Mutating an antibody against an EmrR transcriptional regulator

The starting design is an antibody Fv that sits across a loop-rich patch of EmrR, a DNA-binding regulator of the MarR family. Its third VH loop lies along one stretch of target backbone and reaches a neighboring helix, while the VL loops cover the adjoining surface.

Target sequence: MKLNHDCVRACMLYLEENLDMKSRINLVGVHLKGYSDDDVLYSFIKLSEAGFINGKPQPAGNNPAYVFMTTSITYEGHKFIDSVRDDKVWSATKKISSKVKSISIEMLTTIATNVLTKMLLG

Starting design: VH: EVKLEESGAELVRPGASVTLSCAASGYDFEDSAMHWVKQPPVGGLEWIGTLRPDDGKPAYNQNFKGRATLTADKSSSTAYMELRSLTSEDSAVYYCTRRNYYDVRTSSRYNLDYWGQGTSVTVSS VL: DIQMTQSPSSLSASLGGKVTITCQSSQDVYNHLGWYQHKPGKGPRLLIHYTYRLQPDIPSRFSGSGSGRDYSFSISNLEPEDTATYYCLQYFIFPLTFGAGTKLELK

Predicted starting complex, target first:
């Protein structure tokens, strides 16, 4: 599967809004408007592998379904969210990143941060 | 305004089948999963299953697997549940309810947030 | 399957009072638990999701708490329209499972 960067951003924005200091969320049950369930789950898996959120998918106890619990966004995850939250920054970031075939989530963060800084400094 | 309008009451004989409908309006039908819930005369609510209209892959409670079939018609925004091989144990009120997807742009929140009015099914000998 | 044990099965209370309803799950549901109000002739109404998060337009006199396997739902300042049956629902894993319900009557 190809990683959908819009879905990755939507997944992180969802978690920022819905996690608090007491919450744990089963990511298998998260459904986001505009994205397939496969894209959403794949994005969460890759965000965990990249160290932006904690947790990993595991078999549910005596049930064939999987669970994927998360409790927090990591520091690196927050840096990503902060850089891509603004729609204008994100649109510009995607435009720049589309010039190459493959770009990491870390590089997206770097590009988004540079775009944001340019917009703030005028 | 979100509305789920369920089909009218059904009186059926044991061994027959029934198909219940749930017409959705006020939201994008393909952006939600439809769930079905049974309320027997005695006891609590029992989840039957769910279907996402877009990808068509249903999940069922084991108690209804093989007897219930969930389908959807995207063009009419209507979800359907067929129950087969009815017995008196199937006499109940049946609800449809949606599970809306989270929209990060509006921060809208959901779970099984809108329910139909219920369809009464009576299986008489 | 996760069994939900809800108590009490029925409850009588006075206007302006407070009631508490409990649900115990057979395994940890990690706060993936909702509370529903159900009146005859209507579909259930979602009041609280994720244990303690009120739905929009639900008064703050409704509240929820809990963790692990033990969850509570309370209504304070009871009003006549609160006469209903109340259910918990776990949505942690399929199949989704409800508590047996608590019938609340005001006297």
């Amino acid at each position: 599967m190809k990683l959908n960067h819009d879905c990755v951003r939507a997944c992180m924005l969802y978690l920022e809004e819905n996690l608090d200091m007491k919450s744990r969320i089963n990511l298998v049950g998260v459904h986001l408007k505009g994205y397939s369930d496969d894209d959403v789950l794949y994005s969460f898996i890759k965000l965990s592998e990249a160290g932006f959120i904690n947790g990993k998918p595991q078999p549910a106890g005596n049930n064939p379904a999987y669970v994927f619990m998360t409790t927090s966004i990591t520091y690196e995850g927050h840096k990503f969210i902060d850089s891509v939250r603004d729609d204008k920054v994100w649109s510009a970031t995607k435009k720049i990143s589309s010039k190459v075939k493959s770009i990491s989530i870390e590089m997206l963060t770097t590009i988004a941060t540079n775009v944001l800084t340019k917009m703030l400094l005028g | 305004e979100v509305k789920l309008e369920e089909s009218g009451a059904e009186l059926v004989r044991p061994g027959a089948s029934v198909t219940l409908s749930c017409a959705a309006s006020g939201y994008d039908f393909e952006d939600s999963a439809m769930h079905w819930v049974k309320q027997p005369p005695v006891g609590g609510l029992e989840w039957i299953g769910t279907l996402r209209p877009d990808d068509g892959k249903p999940a069922y409670n084991q108690n209804f697997k093989g007897r219930a079939t969930l389908t959807a018609d995207k063009s009419s925004s209507t979800a359907y549940m067929e129950l087969r091989s009815l017995t008196s144990e199937d006499s109940a009120v049946y609800y449809c309810t949606r599970r809306n997807y989270y929209d990060v742009r509006t921060s809208s929140r959901y779970n099984l947030d809108y329910w139909g009015q219920g369809t009464s099914v009576t299986v008489s000998s | 399957d996760i069994q939900m044990t809800q108590s009490p099965s029925s409850l009588s209370a006075s206007l302006g009072g407070k009631v508490t309803i409990t649900c115990q799950s057979s395994q940890d549901v990690y706060n993936h638990l909702g509370w529903y109000q159900h009146k005859p002739g209507k579909g259930p109404r979602l009041l609280i999701h994720y244990t303690y998060r009120l739905q929009p337009d639900i008064p703050s006199r409704f509240s929820g708490s809990g963790s692990g396997r033990d969850y509570s739902f309370s209504i304070s300042n009871l009003e006549p329209e609160d006469t209903a049956t109340y259910y918990c629902l776990q949505y942690f894993i399929f199949p989704l499972t409800f508590g047996a319900g608590t019938k609340l009557e005001l006297k």

Antibody residues are marked VH or VL, unmarked residues belong to the target, and numbering is sequential along each chain. All structures and effects are computed, with outcomes taken from interface scores rather than experiments. Each trial is compared with the parent sequence, the best design up to that point.

What do VL Y52R and VL F94L do, given that the tyrosine hydrogen-bonds to Asp20 and the phenylalanine's backbone to Asn63? They are predicted to be harmless but bring no gain, so the parent stays. The arginine only grazes Lys22 and the leucine has no lasting contact, suggesting that neither original bond is essential.

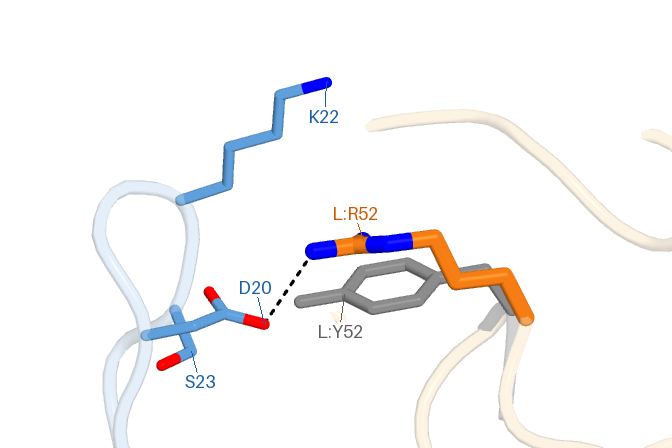
VL Y52R near Asp20, Lys22 and Ser23, with the old side chain gray, the new one orange and target residues blue. Throughout, dashed lines are the polar contacts of just the one model drawn; some don't hold up in repeat predictions, and the text doesn't count them.

How do VH R52H, VL H32M and VL R53N fare? The arginines form salt bridges with Asp37 and Asp20, respectively, and the histidine rests against Ile25 and Asn26. The set is computed to be unfavorable. No reliable binding geometry emerges, though losing both salt bridges is a plausible cause.

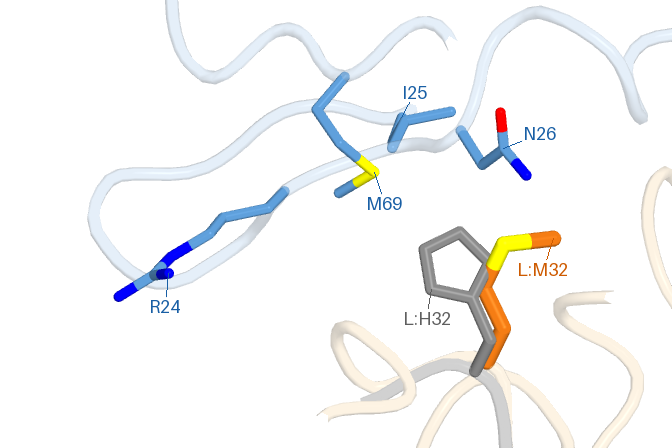
VL H32M, laid onto the parent's pose, near Ile25 and Asn26.

What about VL Y30V with VL Y52Q, replacing a ring against Arg24 and Met69 and a hydrogen-bond partner of Asp20? The variant is inferior by the score. Its placement is uncertain, but valine may be too short to cover the same surface.

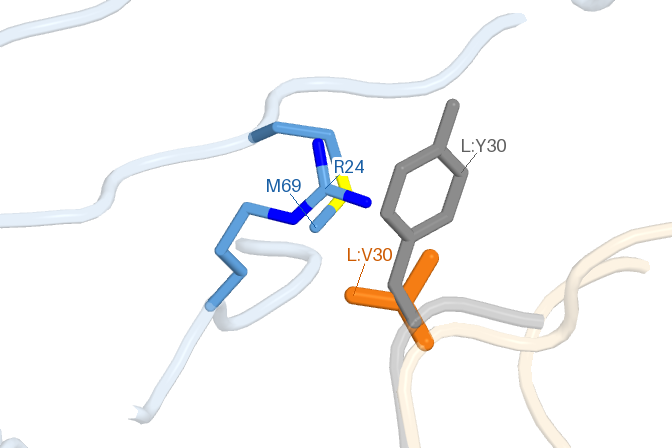
VL Y30V beside Arg24 and Met69.

What follows from VH Y102F and VL F92M? The tyrosine touches Tyr14 and Leu32, and the phenylalanine lies against Asn26, Val67 and Met69. The calculation disfavors the pair. Without a dependable model of the complex, the cause remains open.

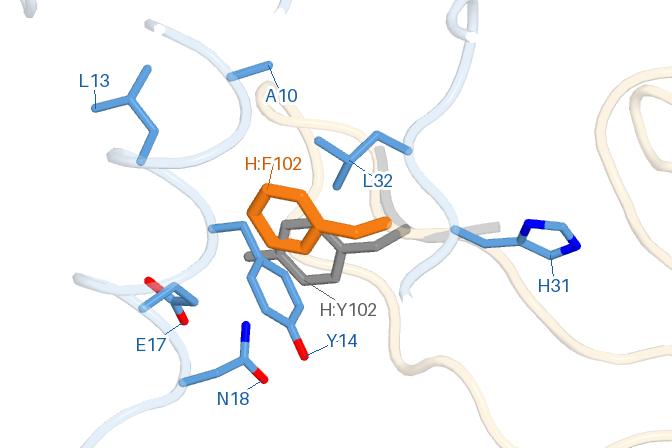
VH Y102F among Tyr14, Glu17 and Leu32.

What happens with VH Y101F and VH Y110Q? The first tyrosine lies along His31, Leu32 and Lys33, while the second has no stable contact. The modelled interface improves, and both mutations enter the parent sequence. Phenylalanine keeps the same packing, while glutamine touches Val30 and His31 and hydrogen-bonds to the backbone of Gly29 and His31. Those added bonds may explain the gain, although the mutations are not tested separately.

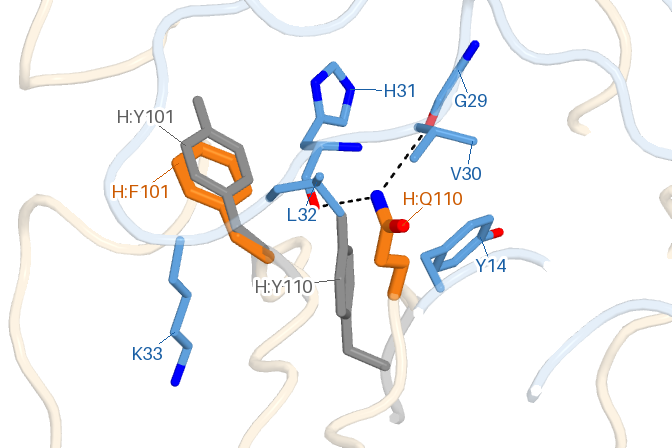
VH Y101F and VH Y110Q along Gly29 to Lys33.

How does VH Q110R, replacing that glutamine, combine with VL I93T, where isoleucine brushes Asn26 and Val67? The result is far inferior by the score. The model cannot place it reliably, but arginine may be too long to reproduce glutamine's bonds to the backbone.

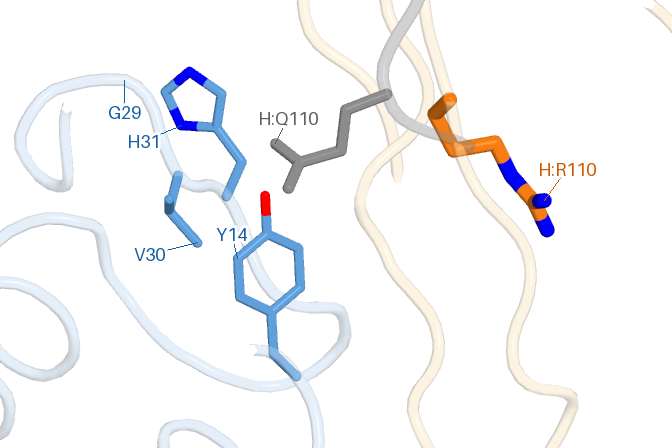
VH Q110R near Gly29, Val30 and His31.

What comes of VH R99S and VH V104F? The arginine bonds to the Gly29 backbone and touches His31, and the valine sits against Ala10 and Leu13. The pair is predicted to be very harmful. There is no trustworthy pose to inspect, though a bulky ring crowding the helix is one possibility.

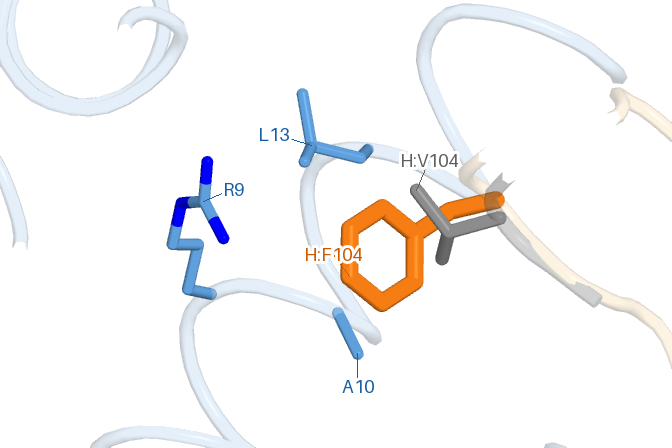
VH V104F beside Arg9, Ala10 and Leu13.

What if VH Y102F is paired with VL Y50R? VH Tyr102 now also hydrogen-bonds to Glu17, while VL Tyr50 touches Ser23 and bonds to the Arg24 backbone. The modelled interface deteriorates. Phenylalanine still packs but lacks the hydroxyl for Glu17, and arginine bonds to Ser23 instead of Arg24. VH Arg99 and VH Ser107 also lose hydrogen bonds, so the cost may be spread widely.

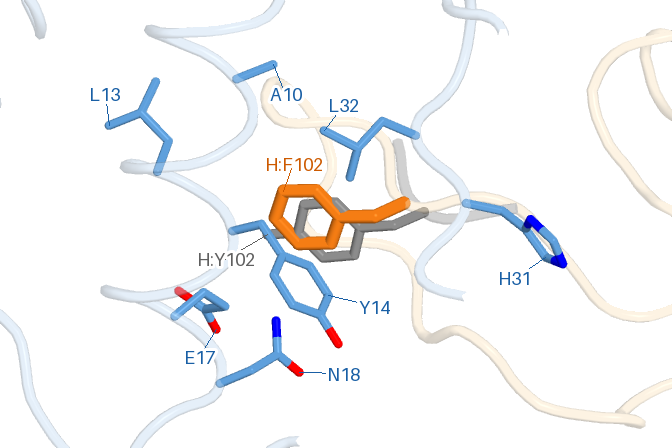
VH Y102F near Leu13, Tyr14, Glu17 and Leu32.

Where do VL Y52P and VL F92D lead, replacing the partner of Asp20 and the ring against Asn26, Val67 and Met69? They are strongly disfavored by the calculation. Aspartate gains a salt bridge to Arg24, but the ring's packing is gone, proline makes no lasting contact, and the antibody shifts. A charge probably suits this largely nonpolar patch poorly.

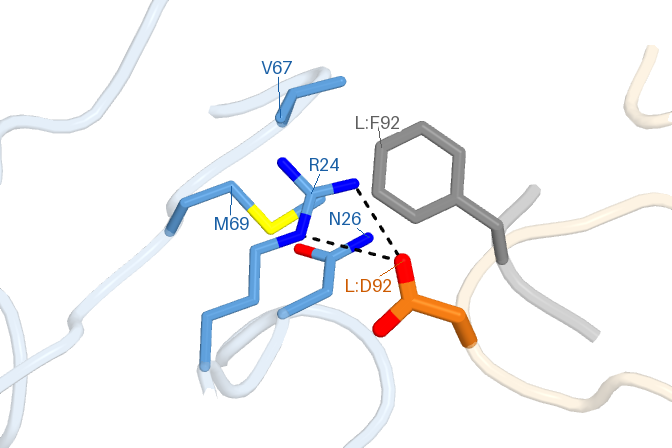
VL F92D among Arg24, Asn26, Val67 and Met69.

What is the effect of VH R109V and VL Y30F? The arginine has no stable contact in this parent, and the tyrosine rests on Arg24 and Met69. The pair is computed to be favorable and is carried forward. Phenylalanine keeps the packing, valine stays uninvolved, and VH Tyr102 and VH Ser107 lose their bonds to Glu17, so the contacts do not explain the gain.

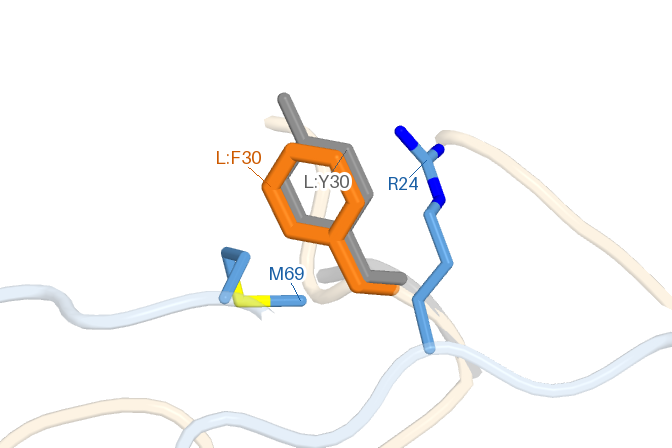
VL Y30F beside Arg24 and Met69.

How about VH R52E with the reversion VH Q110Y? The arginine pairs with Asp37 and bonds to the Tyr35 backbone, while glutamine holds the backbone of Gly29 and His31. The modelled interface deteriorates sharply. No clear pose results, but glutamate would be expected to repel Asp37.

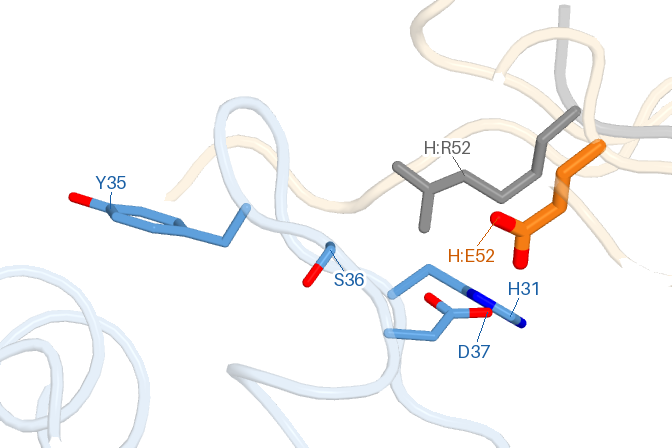
VH R52E near Tyr35, Ser36 and Asp37.

And VH R52N with VH Q110Y and VL F30Y, changing those same sites plus the ring on Arg24 and Met69? This trial is computed to be highly unfavorable. Asparagine hydrogen-bonds to Asp37, VH Tyr110 makes no lasting contact, and VL Tyr30 packs as before. The missing salt bridge and backbone bonds are the likely cost.

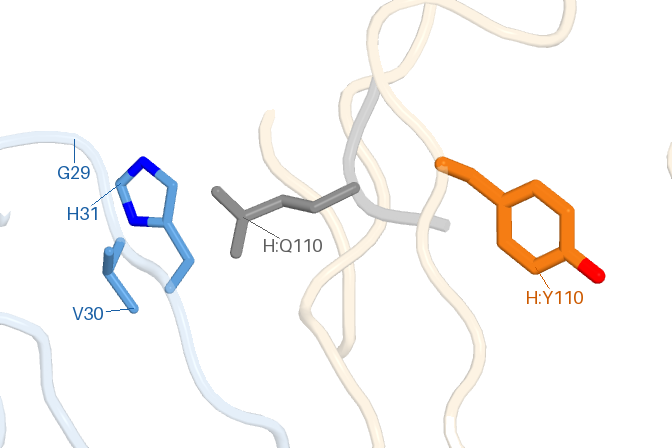
VH Q110Y near Gly29, Val30 and His31.

What do VH R52H and VL H32S do, replacing the partner of Asp37 and the histidine bonded to the Asn26 backbone? The calculation disfavors them heavily. The geometry is unresolved, but the shorter side chains may fail to reach those partners.

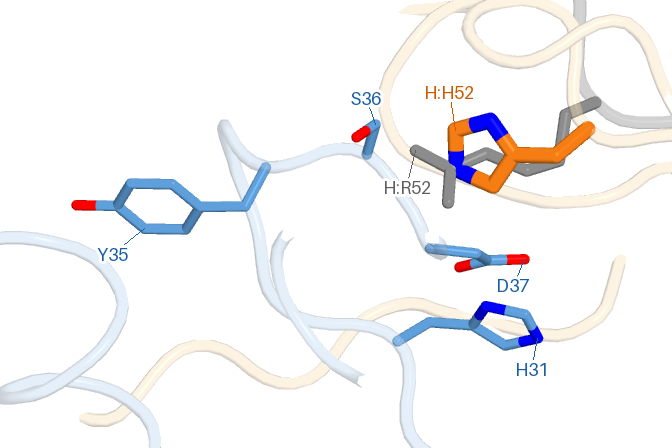
VH R52H near Tyr35, Ser36 and Asp37.

How do VH F101S, VL R53Q and VL F92Q work together? The old residues respectively cover His31 to Lys33, pair with Asp20, and lie against Asn26, Val67 and Met69. The variant is greatly inferior by the score. The antibody shifts, serine loses Leu32, VL Gln53 disengages, and VL Gln92 loses Val67 while gaining a bond to the Arg24 backbone. New polar contacts apparently cannot repay the lost packing and salt bridge.

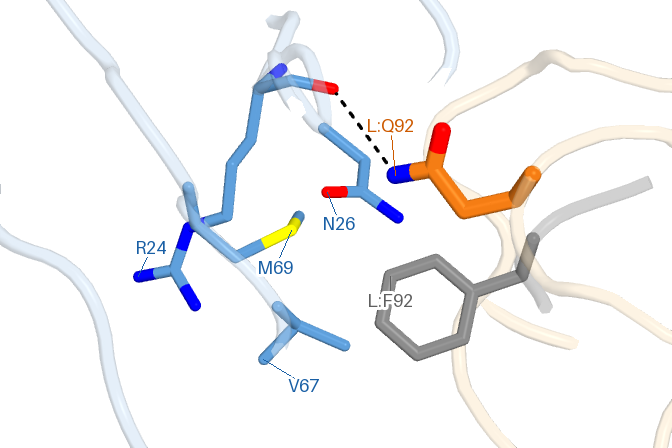
VL F92Q among Arg24, Asn26, Val67 and Met69.

What about VH D31L and VH F101W, where aspartate touches Lys33 and phenylalanine spans His31 to Lys33? The combination is predicted to be very harmful. Leucine gives up Lys33 and bonds to His31 through its own backbone, while tryptophan misses Leu32. A poorly fitting ring, the loss of a negative charge near Lys33, or both could be responsible.

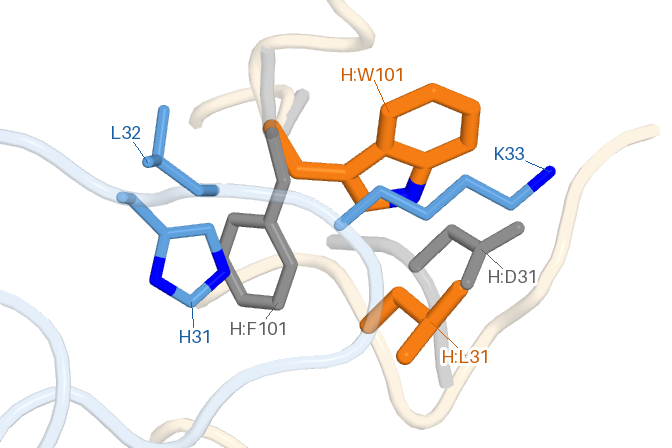
VH F101W and VH D31L beside His31, Leu32 and Lys33.

What results from VH R99I, VH Y102W and VH V104I? The arginine bonds to the Gly29 backbone, the tyrosine touches Tyr14, Glu17 and Leu32, and the valine touches Ala10. The calculation favors the trio, which joins the parent sequence. Tryptophan keeps the backbone bonds to His31 and Lys33, reaches Leu13, and hydrogen-bonds to Glu17, as VH Ser107 again does. Both isoleucines only skim the target, and VH Gln110 loses its bond to Gly29. The broader ring is a plausible but unisolated source of the gain.

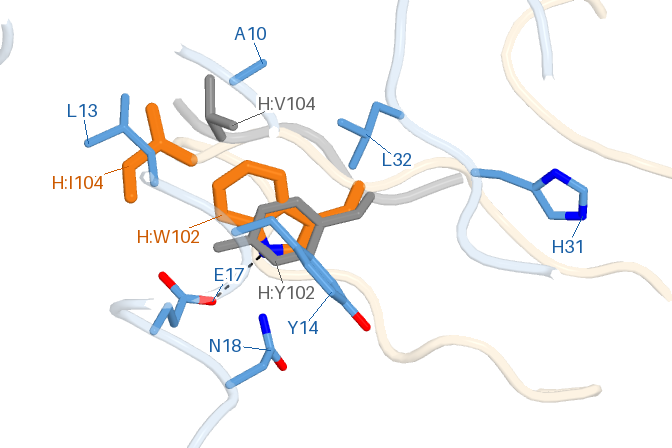
VH Y102W and VH V104I near Leu13, Tyr14, Glu17 and Leu32.

What do VL V29I and VL T51A change, at positions without stable target contacts? The score is about level, and the parent stays. Neither new residue engages the target, which probably explains the neutral result.

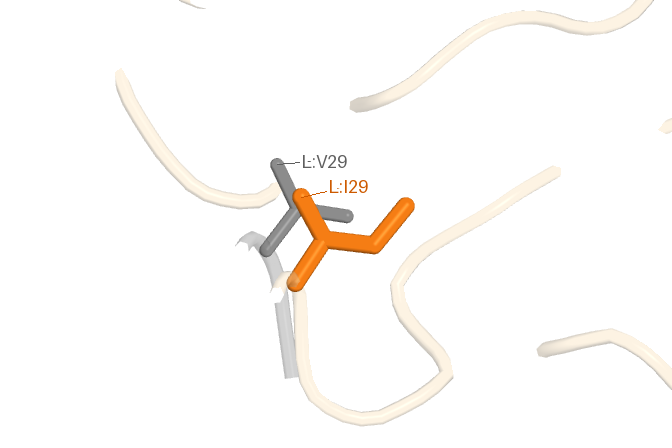
VL V29I, with no target residue close enough to draw.

The best design carries VH R99I, Y101F, Y102W, V104I, R109V and Y110Q, together with VL Y30F. It is far superior to the start by the score, and its interface is confidently predicted.

Final design: VH: EVKLEESGAELVRPGASVTLSCAASGYDFEDSAMHWVKQPPVGGLEWIGTLRPDDGKPAYNQNFKGRATLTADKSSSTAYMELRSLTSEDSAVYYCTRINFWDIRTSSVQNLDYWGQGTSVTVSS VL: DIQMTQSPSSLSASLGGKVTITCQSSQDVFNHLGWYQHKPGKGPRLLIHYTYRLQPDIPSRFSGSGSGRDYSFSISNLEPEDTATYYCLQYFIFPLTFGAGTKLELK

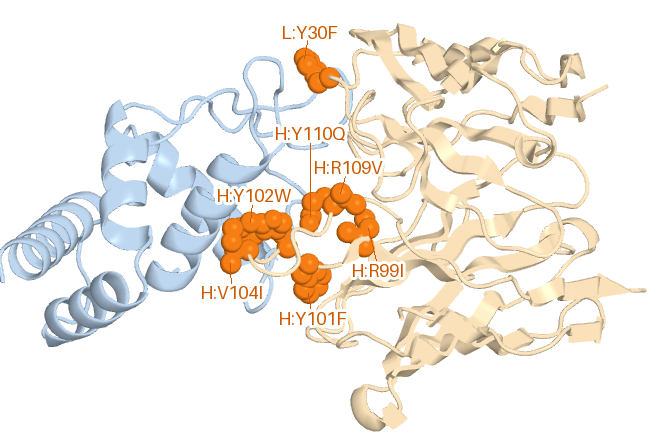
The final complex, with the target pale blue, the antibody pale orange and mutated side chains as orange spheres.

The predictions favor aromatic side chains matched to each site: phenylalanine at VH 101 over His31 to Lys33, tryptophan at VH 102 between the helix and Leu32, and phenylalanines at VL 30 and VL 92 around Met69. Around these, they favor arginine at VH 52 facing Asp37 and glutamine at VH 110 bonding to the target backbone. The best design also retains the salt bridges of VH Asp31 and VL Arg53, and the bonds from VL His32 and VL Tyr50 to the target backbone.

The calculations argue against replacing the contact rings with small or charged residues, removing the positive charge beside Asp37, or putting arginine or tyrosine at VH 110. Extra bulk is no general remedy, since tryptophan appears in a favored variant at VH 102 and a strongly disfavored one at VH 101. Because every trial changes several residues, these preferences are best supported in combination.